# Minibinder mutations against a gammaproteobacterial polymerase nucleotidyl transferase domain-containing protein

Target sequence: MADTSPIRDSSGNAILLPSLAEVERMLRRNLWSKRKYTILAAHVVGSVAKGTATPDSDIDIALVIPKVRGKSSLKVTEGYHSRFSFDHQMPHFHGRRIDIQFFYEESRVLDTYSKLPLQGES

Starting binder sequence: SKDEREQLGYNQLLEKADKVKDDPKKLAAFAKAFTAFVDKEKAKIRKKYGGSKKGKKKIKSVDFREFVIMRKVRDAKIRLAQ

Predicted complex (target, then binder):
């Protein structure tokens, strides 16, 4: 097993990250959409990826998917969240709220973010 | 490209909120400026599309983005008050 250091918040607590499989289960449990998206890549973004997370920070997940014809990527994200009050029904992982955004495969917006790969379980 | 500009704009707002999360004065200024921006966007949509089905969908999308950003502002305010 490779020796890895945990990612920590500003109080020094380890931040537990979900696997891609766990994120996929979160999508299924919330009965999101009648369609299934192929997830081409998954990244942690936001304050966790930048090393600026606090104890109250979300785990922000970016999912790369094939383009959905006739729909912007923000509309895909909106569709995922439209069934819930974000604060009440959003998934949590070990006490941290999971915030999911969708990006299209051809988008270059993610190129500008600090990113950590979500995959890597061993 | 239109999709990329929309996504970039949204994520730039998330970044701005994150940059000010530790400064109460800057956080309050951001919230005020963002609320004004949202009001202007909704006004533009209502002027162009009125109460049409398309206009209502565009307002809902702005409301979603406002909800997400203001949740992050609210989280920061709670933390700073501790």
């Amino acid at each position: 097993m490779a020796d890895t250091s945990p990612i920590r918040d500003s109080s020094g607590n380890a931040i537990l990250l979900p696997s891609l499989a766990e994120v996929e289960r979160m999508l299924r449990r919330n009965l999101w959409s009648k369609r299934k998206y192929t997830i081409l890549a998954a990244h942690v973004v936001g304050s966790v990826a930048k090393g600026t997370a606090t104890p109250d920070s979300d785990i922000d997940i970016a999912l790369v998917i094939p383009k959905v014809r006739g729909k912007s990527s923000l509309k895909v994200t909106e569709g995922y969240h439209s069934r819930f009050s974000f604060d009440h029904q959003m998934p949590h992982f070990h006490g941290r709220r999971i915030d999911i955004q969708f990006f299209y495969e051809e988008s270059r917006v993610l190129d500008t973010y600090s990113k950590l790969p979500l995959q890597g379980e061993s | 490209s239109k999709d990329e500009r929309e996504q970039l704009g949204y994520n730039q707002l998330l970044e701005k909120a994150d940059k000010v999360k530790d400064d109460p004065k800057k956080l309050a200024a951001f919230a005020k400026a963002f609320t004004a921006f949202v009001d202007k966007e909704k006004a533009k949509i209502r002027k162009k599309y009125g109460g049409s089905k398309k206009g209502k969908k565009k307002i809902k999308s702005v409301d979603f983005r406002e909800f997400v950003i203001m949740r992050k502002v609210r989280d920061a305010k709670i933390r700073l008050a501790q």

All structures and outcomes here are predictions from a structural model, and none has been verified by experiment.

## N11L

Asn11, in the binder's first helix, hydrogen-bonds to target Gln101 and Tyr113 and rests against the latter. In silico, the mutant's affinity is on par with that of the parent (the best design so far), so the parent stays. Leucine gives up the hydrogen bonds and lies against target Phe103 and Tyr113, suggesting an even trade of polar for hydrophobic contact.

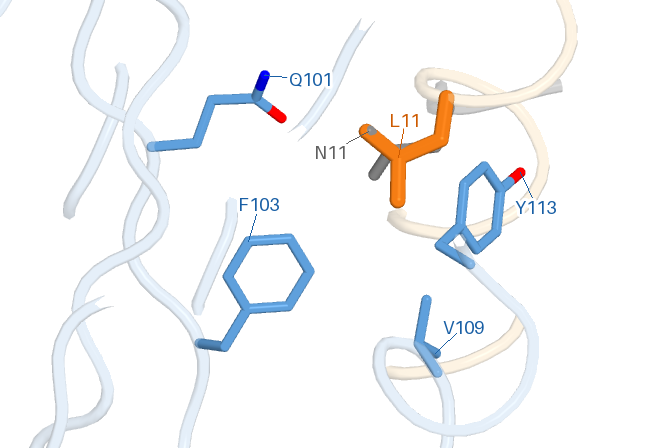
N11L near target Gln101, Phe103 and Tyr113, with the old side chain gray, the new one orange and target residues blue. These views use one predicted model apiece and draw its polar contacts as dashes; the discussion ignores those that don't recur across predictions.

## D3E

Binder Asp3, at the start of the first helix, hydrogen-bonds to the backbone and side chain of target Ser73 and touches Tyr104. For predicted binding, D3E is highly detrimental and is dropped. The mutant has no reliable placement on the target. Its charge is unchanged, so the extra methylene may put the carboxylate out of position.

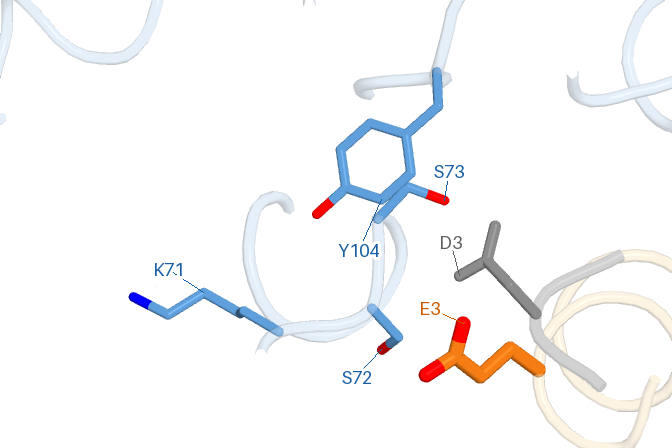
D3E beside target Ser72, Ser73 and Tyr104.

## E4V/L14P

In the first helix, binder Glu4 lies against target Ser107 and Val109 and hydrogen-bonds to the Arg108 backbone, while binder Leu14 only grazes target Gln101. Predicted binding worsens sharply, and the pair is discarded. No dependable bound arrangement emerges. Valine cannot make the side-chain hydrogen bond and proline tends to break helices, so either could be responsible.

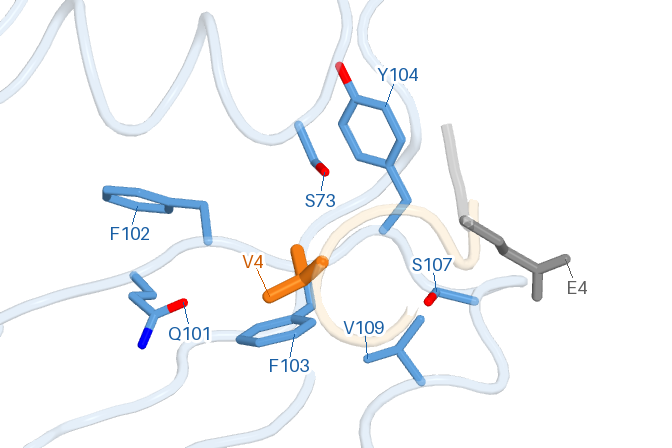
E4V overlaid on the parent's pose, near target Tyr104, Ser107 and Val109.

## D18N/K72N

Binder Asp18, in the first helix, forms a salt bridge with target Lys50. Binder Lys72, in the third, pairs with target Asp58 and Asp60. With D18N/K72N, the binder's modelled hold loosens, and the parent stays. Asn18 has no lasting contact and Asn72 just brushes target Arg97. Binder Arg71 also loses target Asp87 and Asp99. The missing charge pairs probably explain the decline, though the two mutations cannot be separated.

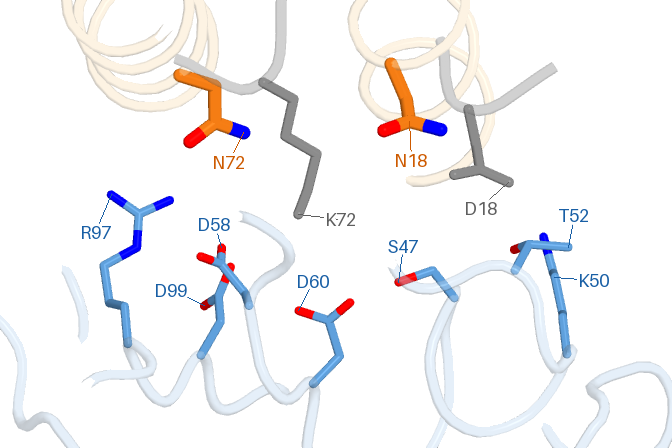
D18N/K72N with target Lys50, Asp58, Asp60 and Arg97.

## E4Q/L14Y

These mutations replace binder Glu4, which meets target Ser107, Arg108 and Val109, and binder Leu14, at the fringe of target Gln101. The pair is predicted to weaken the interaction greatly and is not kept. The model cannot place this mutant with confidence. Removing the acid near target Arg108 may be costly, or tyrosine may be too bulky at binder position 14.

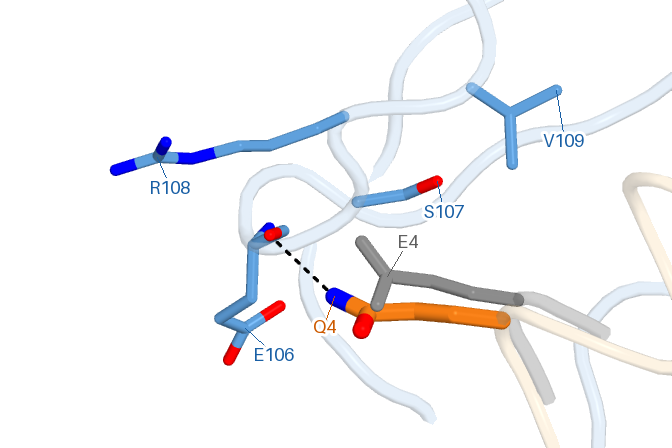
E4Q beside target Ser107, Arg108 and Val109.

## D3N

Binder Asp3, which bonds to target Ser73 and touches Tyr104, becomes an amide of similar size. In silico, affinity falls far below the parent's, and the mutation is dropped. The bound position is again uncertain. Taken with D3E, this suggests that both charge and length matter, perhaps also because aspartate stabilizes the start of a helix.

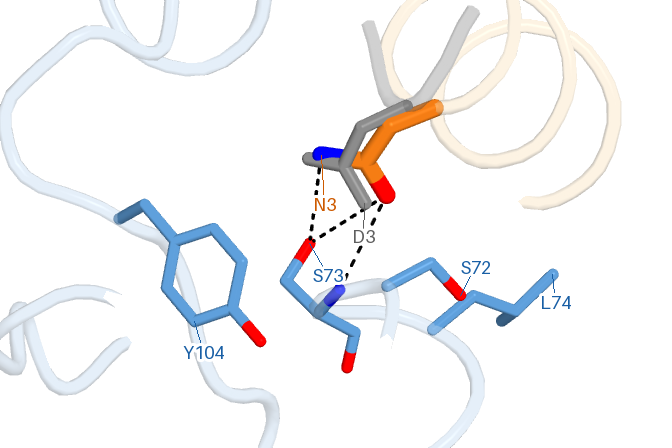
D3N near target Ser72, Ser73 and Tyr104.

## N11M/D75S

Binder Asn11 hydrogen-bonds to target Gln101 and Tyr113. Binder Asp75, in the third helix, forms a salt bridge with target Arg97 but sits near the like charge of target Asp58. For predicted binding, N11M/D75S is beneficial, and this mutant becomes the parent.

Met11 nestles against target Phe103 and Tyr113, and binder Leu8 now reaches Tyr113 too. Ser75 touches target Asp56 and hydrogen-bonds to Arg97, keeping a polar link without the repulsion. Better hydrophobic packing and charge relief are both plausible causes, and neither is tested alone.

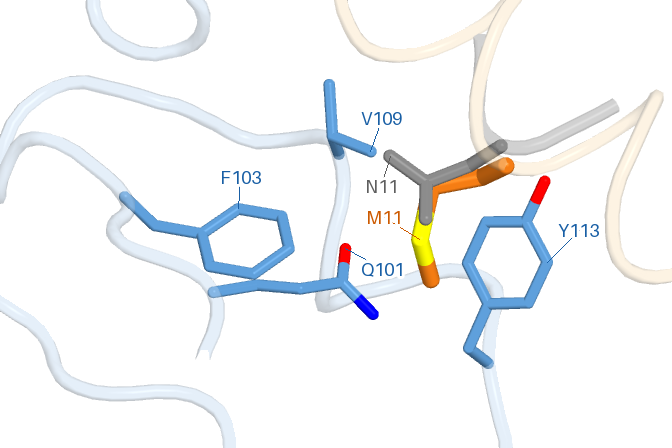
N11M among target Gln101, Phe103, Val109 and Tyr113.

## D22N

Binder Asp22, in the loop after the first helix, makes only glancing contact with target Thr54. Predicted binding improves, and D22N is carried forward. Asn22 is just as peripheral, but binder Arg79 gains a hydrogen bond to Thr54, while binder Asp3 loses a contact with target Ser72. These changes explain little. Removing a negative charge near the target's acidic loop, which carries Asp56 and Asp58, may help.

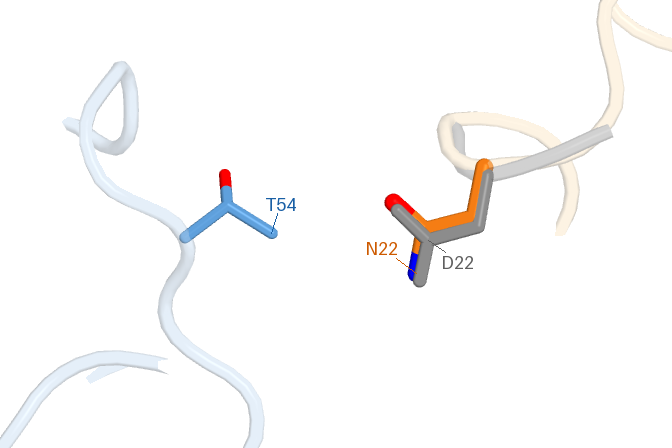
D22N beside target Thr54.

## D3T

Threonine replaces binder Asp3, the partner of target Ser73 and Tyr104. With D3T, the computed hold loosens drastically, so the parent stays. No trustworthy complex is found. A short, branched side chain with a hydroxyl apparently cannot stand in for the carboxylate.

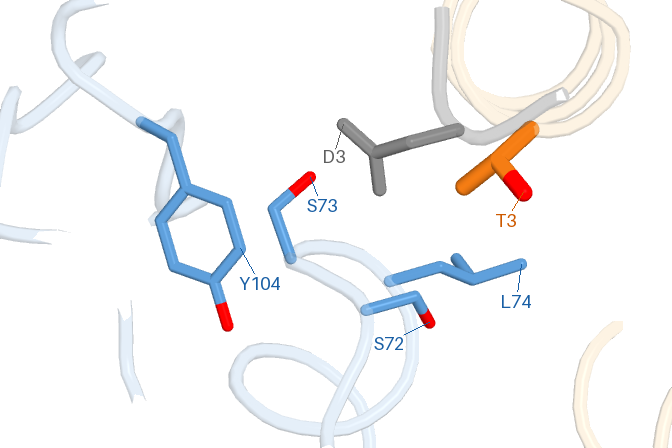
D3T with target Ser72, Ser73 and Tyr104.

## E6V

Binder Glu6, in the first helix, hydrogen-bonds to target Ser72 and leans on Leu74. E6V is expected to weaken the interaction severely and is discarded. Valine keeps the Leu74 contact but loses the hydrogen bond. The binder shifts, and its Asp3 leaves target Ser73 and Tyr104 for Ser72 and Leu74. Glu6 may help position this end of the helix, and valine is also a poorer helix former.

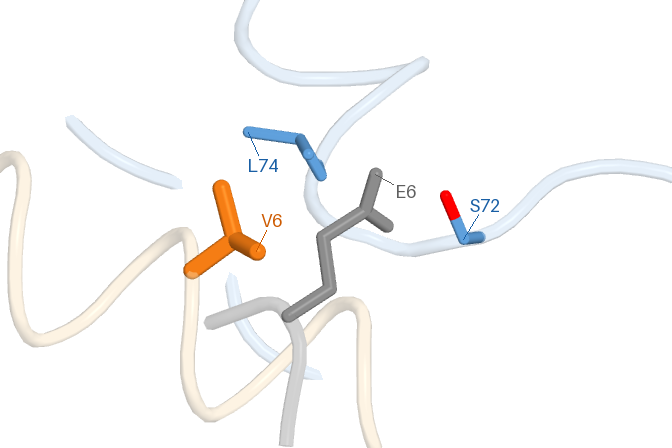
E6V next to target Ser72 and Leu74.

## K57E

Binder Lys57, in the third helix, scarcely reaches target Lys75. In silico, the K57E mutant's affinity roughly matches the parent's, and the mutation is not adopted. Glu57 is equally marginal, probably too loosely associated with Lys75 for opposite charges to help.

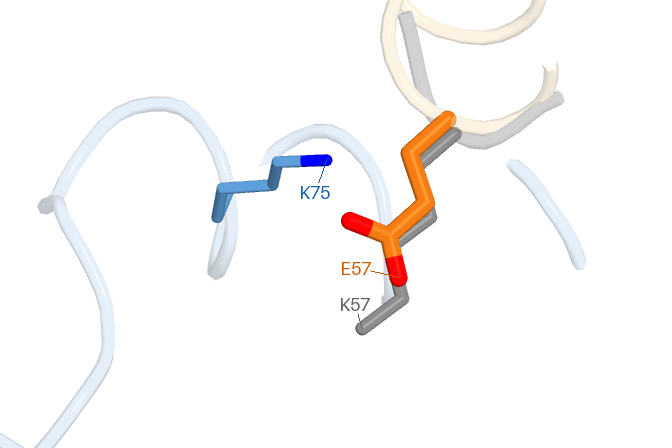
K57E near target Lys75.

## M11Y

Binder Met11 sits against target Phe103 and Tyr113. For modelled binding, M11Y is strongly detrimental, so methionine stays. Tyrosine retains only the Tyr113 contact. Binder Glu6 also loses its bond to target Ser72, and binder Phe64 parts from target Leu74. A rigid ring is probably too large for a site that accepts asparagine, leucine and methionine.

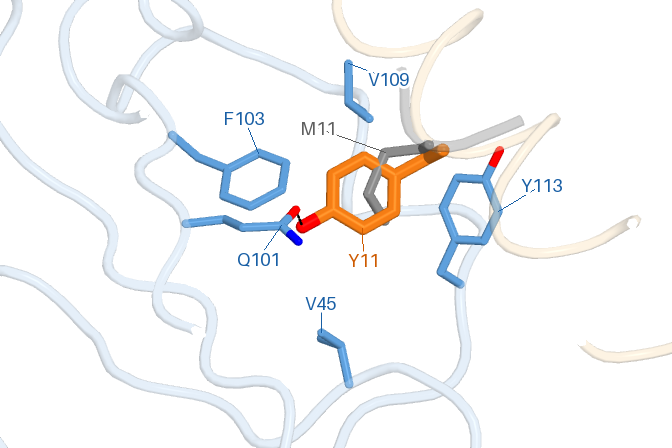
M11Y among target Gln101, Phe103, Val109 and Tyr113.

## Q7R/M11Q

Binder Gln7, in the first helix, hydrogen-bonds to target Ser73 and lies against Phe103 and Val109. One turn along, binder Met11 contacts target Phe103 and Tyr113. Predicted binding holds about level, and the parent stays.

Arg7 hydrogen-bonds to target Ser73, Thr77, Gln101 and the Phe102 backbone, and adds contact with Leu74. Gln11 bonds to target Gln101 and Tyr113 but leaves Phe103. Binder Glu4 trades packing against target Val109 for further hydrogen bonds, and binder Leu8 and Tyr10 lose target Tyr113 and Gln101, respectively. Lost packing and the cost of burying polar groups may cancel the new bonds.

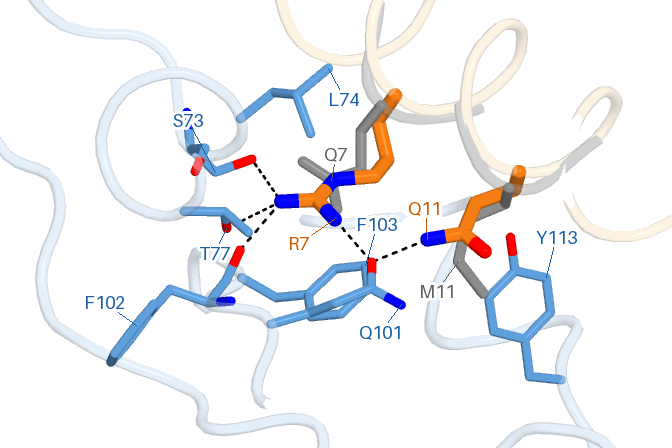
Q7R/M11Q with target Ser73, Thr77, Gln101, Phe103 and Tyr113.

## D3Y/E4D

Binder Asp3 engages target Ser73 and Tyr104, and binder Glu4 engages target Ser107, Arg108 and Val109. With D3Y/E4D, the predicted hold loosens greatly, and the pair is dropped. The model settles on no convincing placement. The single mutants suggest that losing Asp3 would be enough, so the effect of shortening Glu4 is unknown.

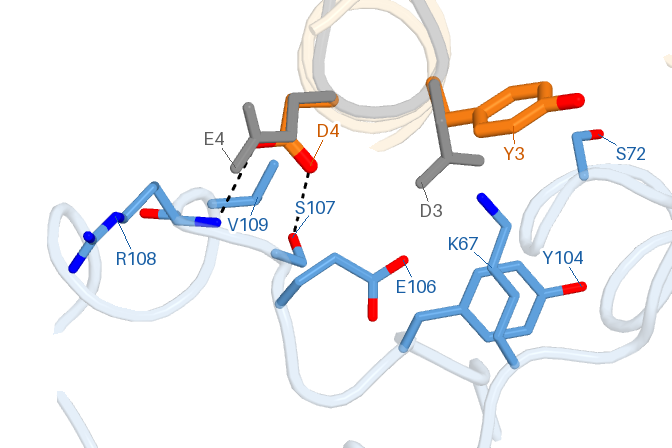
D3Y/E4D near target Ser72, Tyr104, Ser107 and Arg108.

## E15S/R71Y

Binder Glu15, in the first helix, pairs with target Lys50 and touches Tyr113. Binder Arg71, in the third, forms salt bridges with target Asp58 and Asp99 and lies against Asp87, Met90 and the like-charged Arg97. E15S/R71Y is predicted to weaken the interaction sharply and is not kept. Its position on the target is unresolved. Both helices lose charged partners for the target, a likely cause that cannot be pinned on either mutation.

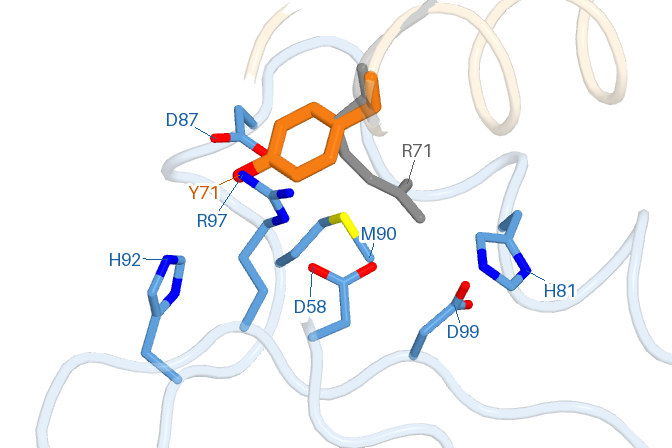
R71Y overlaid on the parent's pose, near target Asp58, Asp87, Arg97 and Asp99.

## F34L/D63N

Neither binder Phe34, in the second helix, nor binder Asp63, in the third, has a persistent target contact. In silico, the F34L/D63N mutant's affinity improves over the parent's, and both mutations are kept.

The new side chains also stay off the target, but the binder shifts. Its Asp3 leaves target Ser73 and Tyr104 for Ser72, its Glu4 gains a hydrogen bond to target Ser107, and its Gln7 settles against target Ser73. The contacts do not explain the gain, which may come indirectly from altered helix packing or charge.

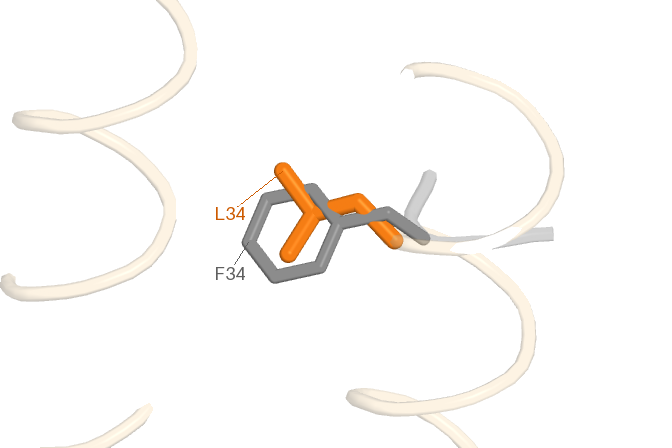
F34L, with no target residue close enough to be shown.

## The resulting design

The best design carries N11M/D22N/F34L/D63N/D75S. It is predicted to bind far better than the starting design, and its interface is modelled with confidence.

Final binder sequence: SKDEREQLGYMQLLEKADKVKNDPKKLAAFAKALTAFVDKEKAKIRKKYGGSKKGKKKIKSVNFREFVIMRKVRSAKIRLAQ

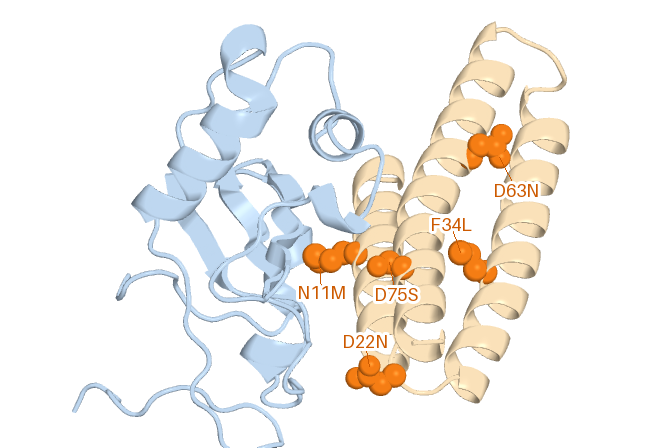
The final complex, with the target pale blue, the binder pale orange and side chains that differ from the start as orange spheres.

## What the target favors in a binder

The predictions favor a first helix with polar groups at its start and hydrophobic ones in its middle. Binder position 3 prefers aspartate: every replacement tried is strongly unfavorable, although its bonds to target Ser73 are absent from the final pose. Binder Glu4, against target Ser107 and Val109, is worth keeping, with the caveat that it is never mutated alone. Binder Glu6 fares much better than valine, though it has no final contact.

Binder position 7 suits a long hydrogen-bonding side chain that reaches target Ser73, Thr77 and Gln101. Binder Leu8 and Met11 cover the hydrophobic patch of target Phe103, Val109 and Tyr113, while binder Tyr10 meets target Leu74 and His81. Position 11 accepts medium-sized, nonaromatic side chains.

Further along, the modelled interface relies on complementary charge. Binder Glu15 pairs with target Lys50, binder Lys21 and Lys72 with target Asp58, and binder Arg65 with target Glu78. In the third helix, Phe64 and Arg71 lie along the target's surface from Glu78 to Asp87. Neutral polar residues are favored at binder position 22, which ends up bonded to target Asp56, and appear suitable at 75. Leu34 and Asn63 are supported only as a pair.

The predictions argue against replacing binder Asp3, placing tyrosine at position 11 or valine at 6, and stripping out salt bridges. They also caution that extra hydrogen bonds need not help when packing is lost.